The binder covered a largely acidic patch of an archaeal Lrp/AsnC family transcriptional regulator, formed by the end of a helix, the loop after it and a few neighbouring residues. The binder was a nanobody of 121 residues, numbered here sequentially rather than by an antibody scheme. All structures and effects on binding were computed, not measured in a laboratory.

Target sequence: MITAYFLCKARQGKLKIAANSLREHEELEDVNETLGNYDIICKGVFEDMDDLKTFIQNKLQITDGIKDTETLMVIG

Starting binder: QVQLVESGGGLVQAGGSLRLSCAASGFTFTILATHWYRQAPGKEREWVAAIYGRSGKTHYADSVKGRFTISRDNAKNTVYLQMNSLKPEDTAVYYCNVLVLTGDYSRVYYWGQGTQVTVSA

A model of the two together, with the target as the first chain:
Amino acid sequence: MITAYFLCKARQGKLKIAANSLREHEELEDVNETLGNYDIICKGVFEDMDDLKTFIQNKLQITDGIKDTETLMVIG
Amino acid sequence: QVQLVESGGGLVQAGGSLRLSCAASGFTFTILATHWYRQAPGKEREWVAAIYGRSGKTHYADSVKGRFTISRDNAKNTVYLQMNSLKPEDTAVYYCNVLVLTGDYSRVYYWGQGTQVTVSA
């Protein structure tokens, strides 16, 4: 099992849409809006690297209202 | 109101099998995931398995891989945990846990009351 955090930037005026769209993803445990260089932090748990990559490419990066993402894999 | 009822627990000899059920009722919201947890006396609750509500994808703890199978029957709104090749260390209270997405985009967890599984040597 792999745990990862995702730091997301929302498109201008789309923060609520982005956060709510992320909350529809069953792979995510938490979705929180933040202040700082990123607008949203969320956490997910994945079977392996292929599962994580598939989620990033097919769900995270195409989520309505999302401009950019950064992935932090948990190593300990 | 949402209710989760676990059933299927009991006493079984090592090497035996049991099938747990988690029947959900009163739902007007989307179920994102169903999990099974277990807690043995004097130990922390541990995650066992999950099935996702949209994809049907399944995940297992290493300690149960190859022995346990999680599945669902959408027509009955019920999730099952088939437990094969049971060991005394599988003895625990088993809980189902459901992640729900509400109409106002809140993510809420519901817990069942638990069902006892006892595996004798």

The target's helix presented Asn20, Arg23 and Glu24, and its loop ran on through Glu26, Glu27, Leu28 and Glu29. Met1, Glu47 and Asp51 lay nearby. Each candidate was made from, and compared with, the best design up to that point, called the parent.

## Candidate 1: R54K

The binder's Arg54, in CDR2, formed a salt bridge with the target's Glu24, hydrogen-bonded to its backbone, and also held Glu26. The predicted interaction was essentially unaffected by R54K, and the parent was kept. Lysine retained the contacts other than the salt bridge, suggesting that this ion pair was dispensable.

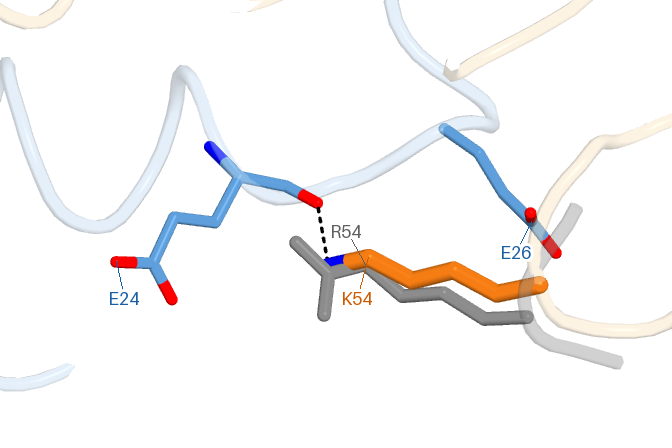
R54K beside the target's Glu24 and Glu26, with the old side chain gray, the new one orange and target residues blue. In every panel, a dashed line is a polar contact in that particular model; the description keeps to bonds found in a majority of the models.

## Candidate 2: F29G

Phe29, in the binder's CDR1, had no lasting contact with the target. F29G gave a better predicted binder and became the parent. Glycine made no contact either, so the interface did not explain the gain. Removing the ring may have let the loop settle differently.

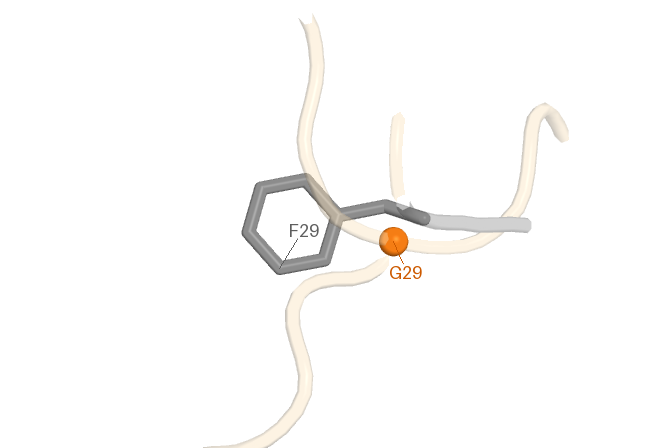
F29G, with no target residue near enough to be drawn.

## Candidate 3: A33R

The binder's Ala33, also in CDR1, did not engage the target. A33R helped binding in the model and was carried forward. Arginine reached the backbone of the target's Glu26 and Leu28 and formed hydrogen bonds there. A long, positively charged donor probably suited the exposed carbonyls of this acidic loop.

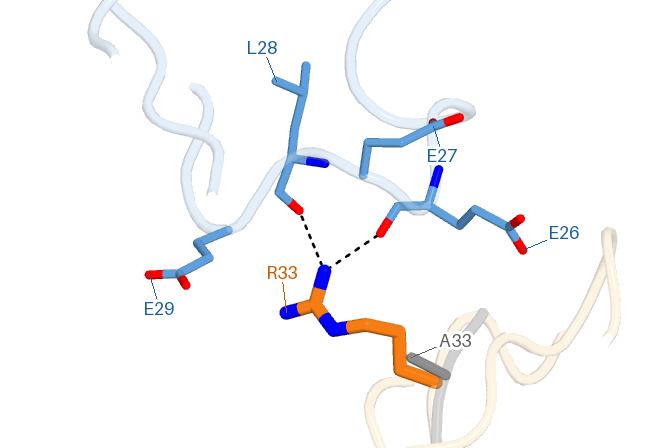
A33R with target residues Glu26, Glu27, Leu28 and Glu29.

## Candidate 4: R33L, S55N and H59L

The binder's Arg33 bonded to the target loop's backbone, Ser55 to Glu26 and His59 to Glu47. With all three mutations in place, the binder was predicted to fall far short of the parent, which was kept. Leu33 lost hold of the loop, while Asn55 preserved the bonds to Glu26. Leu59 lay against Met1 and Glu47 without a hydrogen bond, and the binder's Arg107 gained a bond to the Glu29 backbone. Losing donors to leucine was a plausible cause, though no mutation was tested alone.

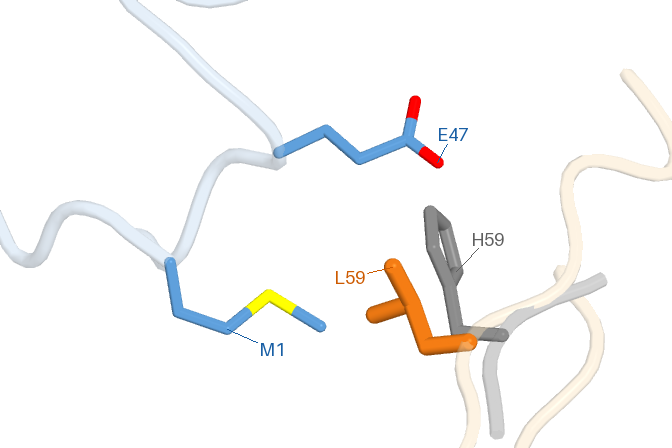
H59L with the target's Met1 and Glu47.

## Candidate 5: R54N and Y105Q

The binder's Arg54 engaged Glu24 and Glu26, while Tyr105 in CDR3 lay against Asn20 and Glu24 and hydrogen-bonded to the latter. Binding was expected to decrease relative to the parent, so the pair was dropped. Asn54 kept Glu26 but lost Glu24. Gln105 bonded to Glu24 and the Asn20 backbone, yet no longer rested against Glu24. Thinner coverage of that glutamate may have outweighed small gains elsewhere, including a bond from the binder's Tyr52 to the Val45 backbone.

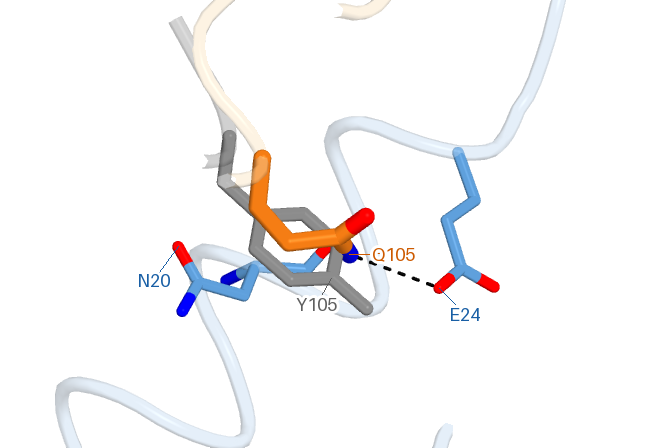
Y105Q with the target's Asn20 and Glu24.

## Candidate 6: Y52E, R54Y and L99Y

In the binder, Tyr52 rested on Glu26 and Glu27, Arg54 held Glu24 and Glu26, and Leu99 grazed Leu28. The variant was predicted to bind far less strongly than the parent and was discarded. The model could not place it reliably on the target. Adding a carboxylate beside glutamates while removing a positive charge may have caused repulsion, but the individual effects were unresolved.

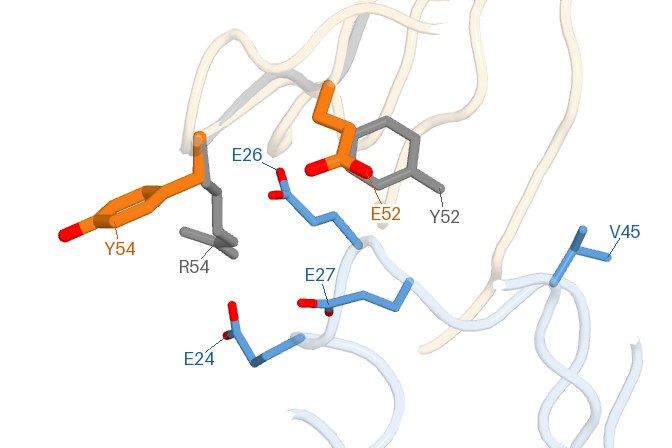
R54Y and Y52E, overlaid on the parent's pose, with the target's Glu24, Glu26, Glu27 and Val45.

## Candidate 7: L99F

Leu99, in the binder's CDR3, only brushed the target's Leu28. The modelled interaction was about the same with L99F, and the parent stayed. Phenylalanine lightly touched Leu28 and Glu29. The binder's Tyr105 gained contact with Arg23, while Arg107 lost its bond to the His25 backbone. There seemed to be room for a ring, but little for it to grip.

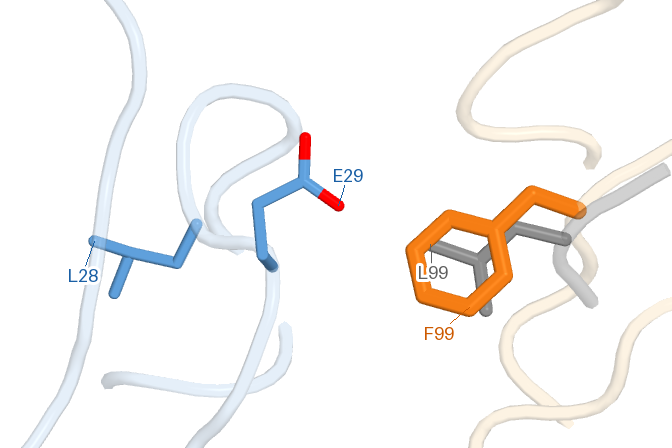
L99F with the target's Leu28 and Glu29.

## Candidate 8: R33S, Y52V and R54T

The binder's Arg33, Tyr52 and Arg54 together gripped the stretch from Glu24 to Leu28, and all were shortened here. The result was a much worse predicted binder, which was not pursued. No dependable binding arrangement emerged. The smaller side chains probably lacked the reach and charge to hold the loop, although the loss could not be assigned to any one.

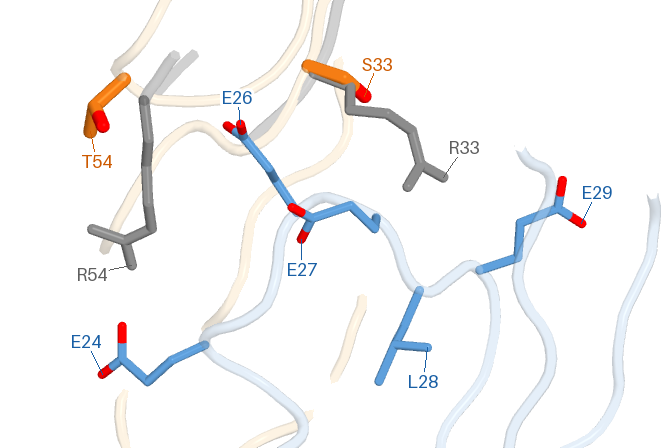
R33S and R54T, overlaid on the parent's pose, with the target's Glu24 and Glu26 through Glu29.

## Candidate 9: Y52F and L99F

The binder's Tyr52 lay against Glu26 and Glu27, and Leu99 skimmed Leu28. Together the mutations neither helped nor hurt predicted binding, leaving the parent in place. Phe52 covered the same glutamates, and the other contacts shifted as with L99F alone. The hydroxyl at position 52 therefore appeared unnecessary.

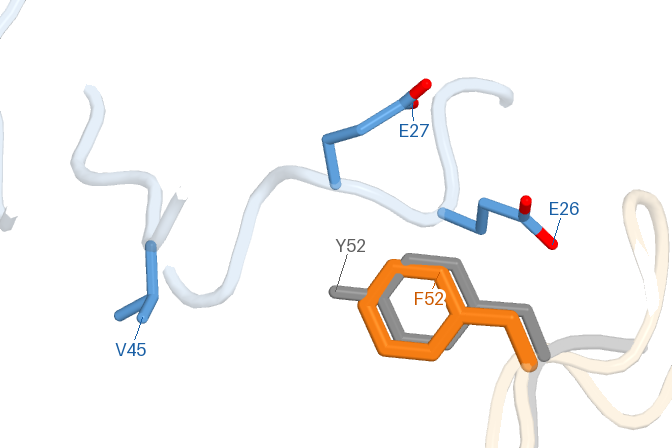
Y52F with the target's Glu26, Glu27 and Val45.

## Candidate 10: L99F and R107Y

The binder's Leu99 was marginally in contact with Leu28. Arg107 leaned on Arg23 and hydrogen-bonded to the backbone of Arg23, His25 and Leu28. With both mutations, the binder appeared in the model to outbind the parent, and it took over that role.

Tyr107 gave up those bonds and lay against Arg23, Glu29 and Val31, Phe99 stayed peripheral, and the binder's Arg33 gained a salt bridge to Glu29. Since L99F alone had been neutral, R107Y probably drove the gain, at least alongside Phe99. The ring may have covered this partly nonpolar site better, while removing a positive charge from beside the target's Arg23.

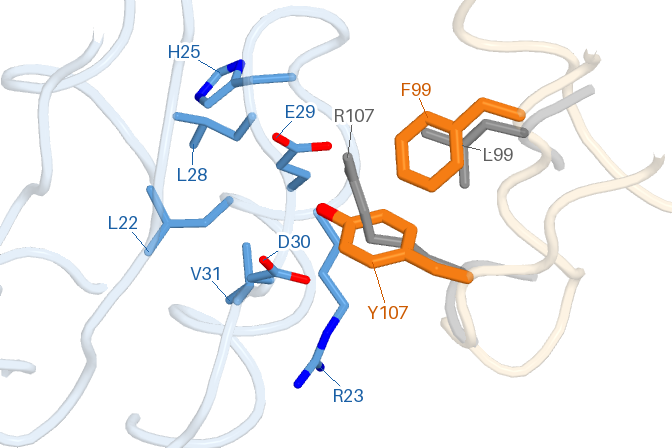
R107Y and L99F with the target's Leu22, Arg23, His25 and Leu28 through Val31.

## Candidate 11: S55R

The binder's Ser55 hydrogen-bonded to the target's Glu26 through both backbone and side chain. Binding was expected to drop sharply with S55R, and the parent was retained. The model found no convincing placement for the variant. Despite its complementary charge, arginine was probably too large to reproduce serine's short-range bonding.

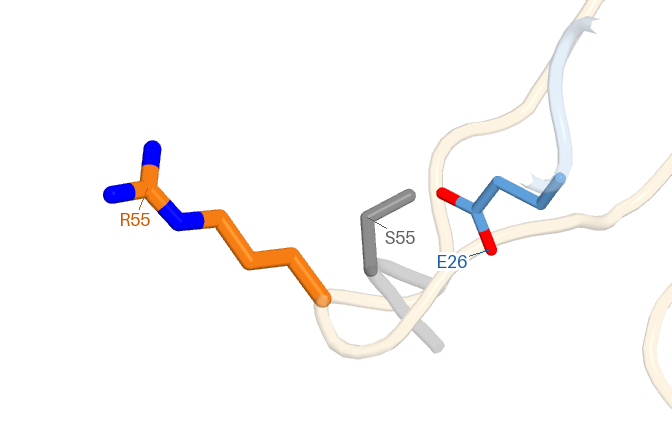
S55R, overlaid on the parent's pose, with the target's Glu26.

## Candidate 12: Y52Q, L101V and Y109S

In the binder, Tyr52 covered Glu26 and Glu27, Leu101 lay against Arg23 and Glu24, and Tyr109 brushed Glu29. The prediction was for much weaker binding than the parent's, and the mutations were dropped. Gln52 kept only Glu26, Val101 kept only Arg23, and Ser109 lost contact. The salt bridge from the binder's Arg33 to Glu29 also disappeared. These losses probably added up.

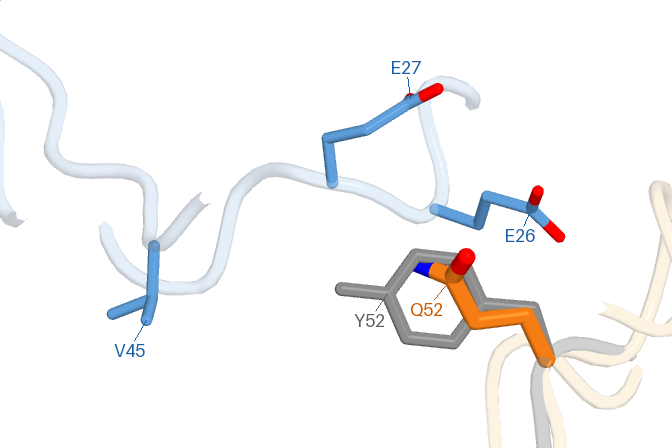
Y52Q with the target's Glu26, Glu27 and Val45.

## Candidate 13: V108I

Val108, in the binder's CDR3, made no persistent target contact. The predicted interaction was little changed by V108I, which was not adopted. Isoleucine also stayed clear of the target, as might be expected for a conservative swap outside the interface.

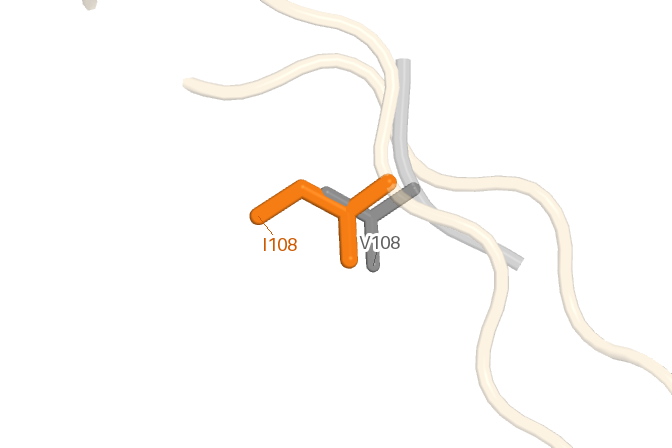
V108I, with no target residue within drawing range.

## Candidate 14: Y52F, S106Y and Y109H

The binder's Tyr52 rested on Glu26 and Glu27, Ser106 had no regular contact, and Tyr109 grazed Glu29. The combination was a better predicted binder and became the parent. Phe52 kept the same contacts, neither Tyr106 nor His109 engaged the target, and the binder's Arg33 gained a bond to the Glu27 backbone. Y52F had looked neutral earlier, hinting at an indirect effect from CDR3, but no mutation could be credited individually.

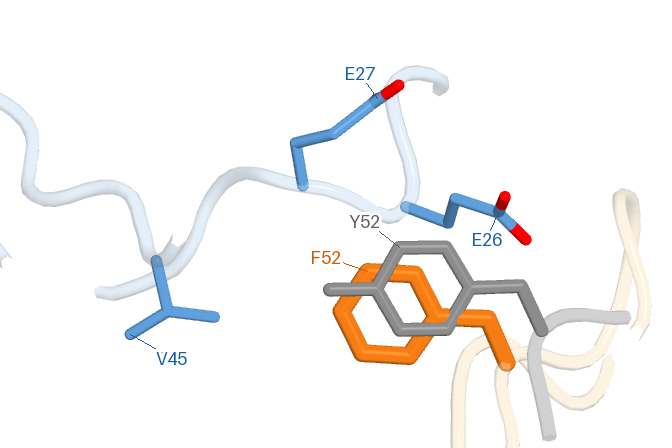
Y52F with target residues Glu26, Glu27 and Val45.

## Candidate 15: Y105T

The binder's Tyr105 spanned Asn20 and Glu24 and donated a hydrogen bond to Glu24. Y105T badly hurt modelled binding, so the parent stood. Threonine touched only Arg23. The binder's Leu101 lost Glu24, and Arg33 lost its bonds to the Glu27 and Leu28 backbone. New contacts from Arg33 to Val45 and from the binder's Lys65 to Glu47 did not compensate. The long aromatic side chain probably braced the binder against the helix, steadying contacts elsewhere.

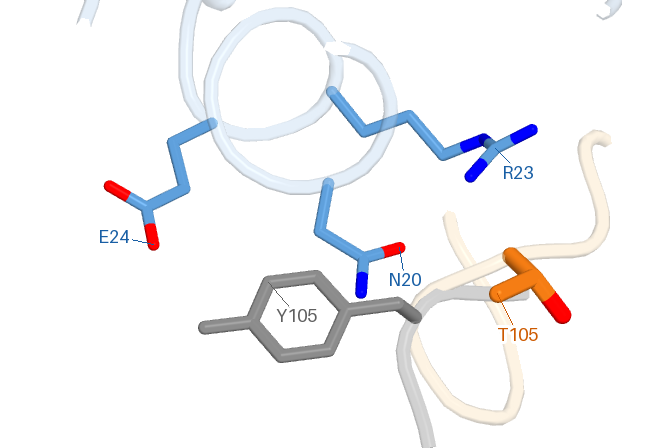
Y105T with the target's Asn20, Arg23 and Glu24.

## Candidate 16: L32Q, F52K and K57L

The binder's Leu32 touched Glu26, Phe52 covered Glu26 and Glu27, and Lys57 formed a salt bridge with Asp51. With these mutations, the binder was predicted to underperform the parent by a wide margin and was set aside. Its position on the target was too uncertain to assign contacts. Losing nonpolar cover over Glu26, the ion pair with Asp51, or both could have been responsible.

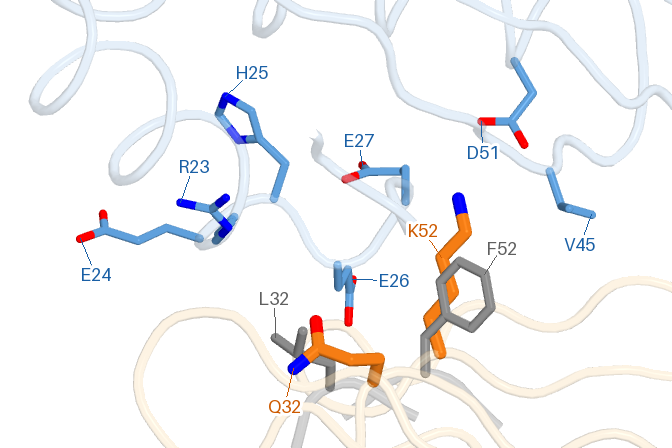
F52K and L32Q with the target's Arg23 through Glu27, Val45 and Asp51.

## Candidate 17: R54Q, S55D and L101Y

The binder's Arg54 held Glu24 and Glu26, Ser55 bonded to Glu26, and Leu101 sat against Arg23 and Glu24. Binding was expected to decrease greatly, and the parent was kept. No reliable complex was obtained. Aspartate beside Glu26 may have been repelled, especially with the neighbouring positive charge gone, and tyrosine may have crowded the helix. These possibilities were not separated.

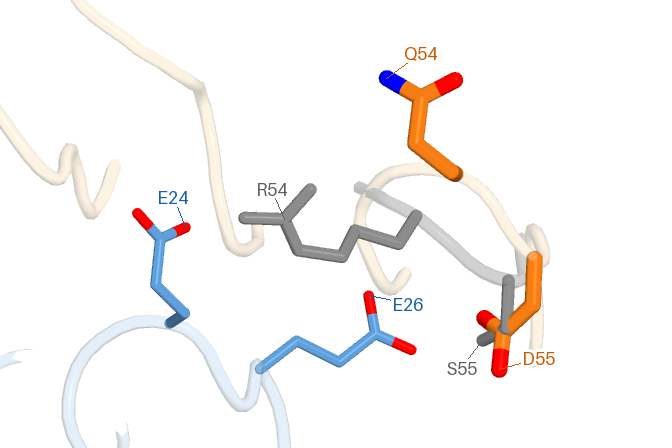
R54Q and S55D, overlaid on the parent's pose, with the target's Glu24 and Glu26.

## Candidate 18: F52L

The binder's Phe52 lay across the target's Glu26 and Glu27. In the prediction, F52L bound far less strongly than the parent, and it was rejected. The model could not settle on a bound position. Hydrophobicity alone seemed insufficient here, and a flat ring was probably needed against the glutamates' methylene groups. This fitted the tolerance for tyrosine and phenylalanine and the poor showing of every combination that removed the ring.

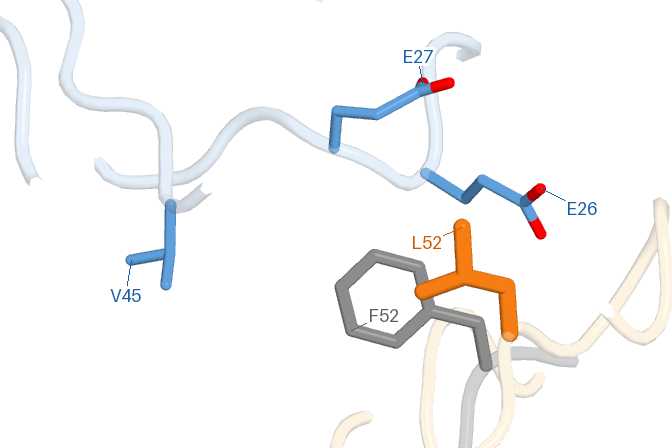
F52L with the target's Glu26, Glu27 and Val45.

## What the predictions favored

The best design was candidate 14, carrying F29G, A33R, Y52F, L99F, S106Y, R107Y and Y109H. It was predicted to bind far better than the starting nanobody, with a confidently modelled interface.

Final binder: QVQLVESGGGLVQAGGSLRLSCAASGFTGTILRTHWYRQAPGKEREWVAAIFGRSGKTHYADSVKGRFTISRDNAKNTVYLQMNSLKPEDTAVYYCNVFVLTGDYYYVHYWGQGTQVTVSA

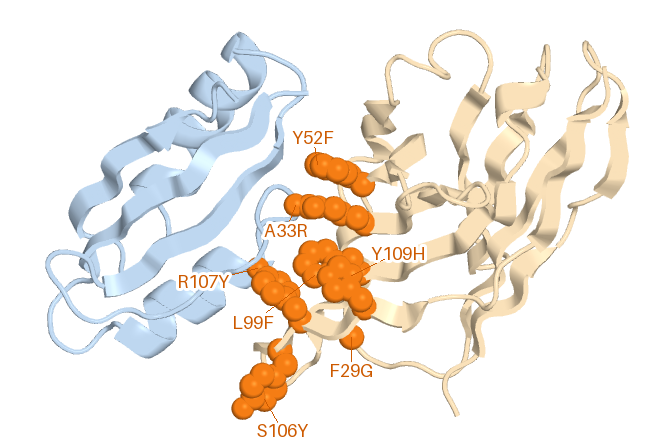
The final complex, with the target pale blue, the binder pale orange and side chains that differ from the start shown as orange spheres.

On the target's acidic loop, the predictions favored arginine at binder position 33, bonding to the backbone of Glu26 through Leu28 and pairing with Glu29. They also favored an aromatic ring at 52 over Glu26 and Glu27, and a small polar serine at 55 against Glu26. Arginine and lysine served about equally at 54. Along the helix and the stretch after it, they favored tyrosine at 105 over Asn20 and Glu24, and tyrosine at 107 over Arg23 and Glu29 through Val31. Glycine was preferred to phenylalanine at binder position 29, for reasons the contacts did not reveal.

The binder's Leu32, Lys57, His59 and Leu101 also contributed contacts, but were changed only in combinations, so their requirements remained uncertain. Positions 99 and 108 tolerated the hydrophobic swaps tested singly. The predictions argued most clearly against losing the ring at 52 or 105 and against arginine at 55. More tentatively, they disfavored shortening Arg33 or placing acidic side chains next to the target's glutamates.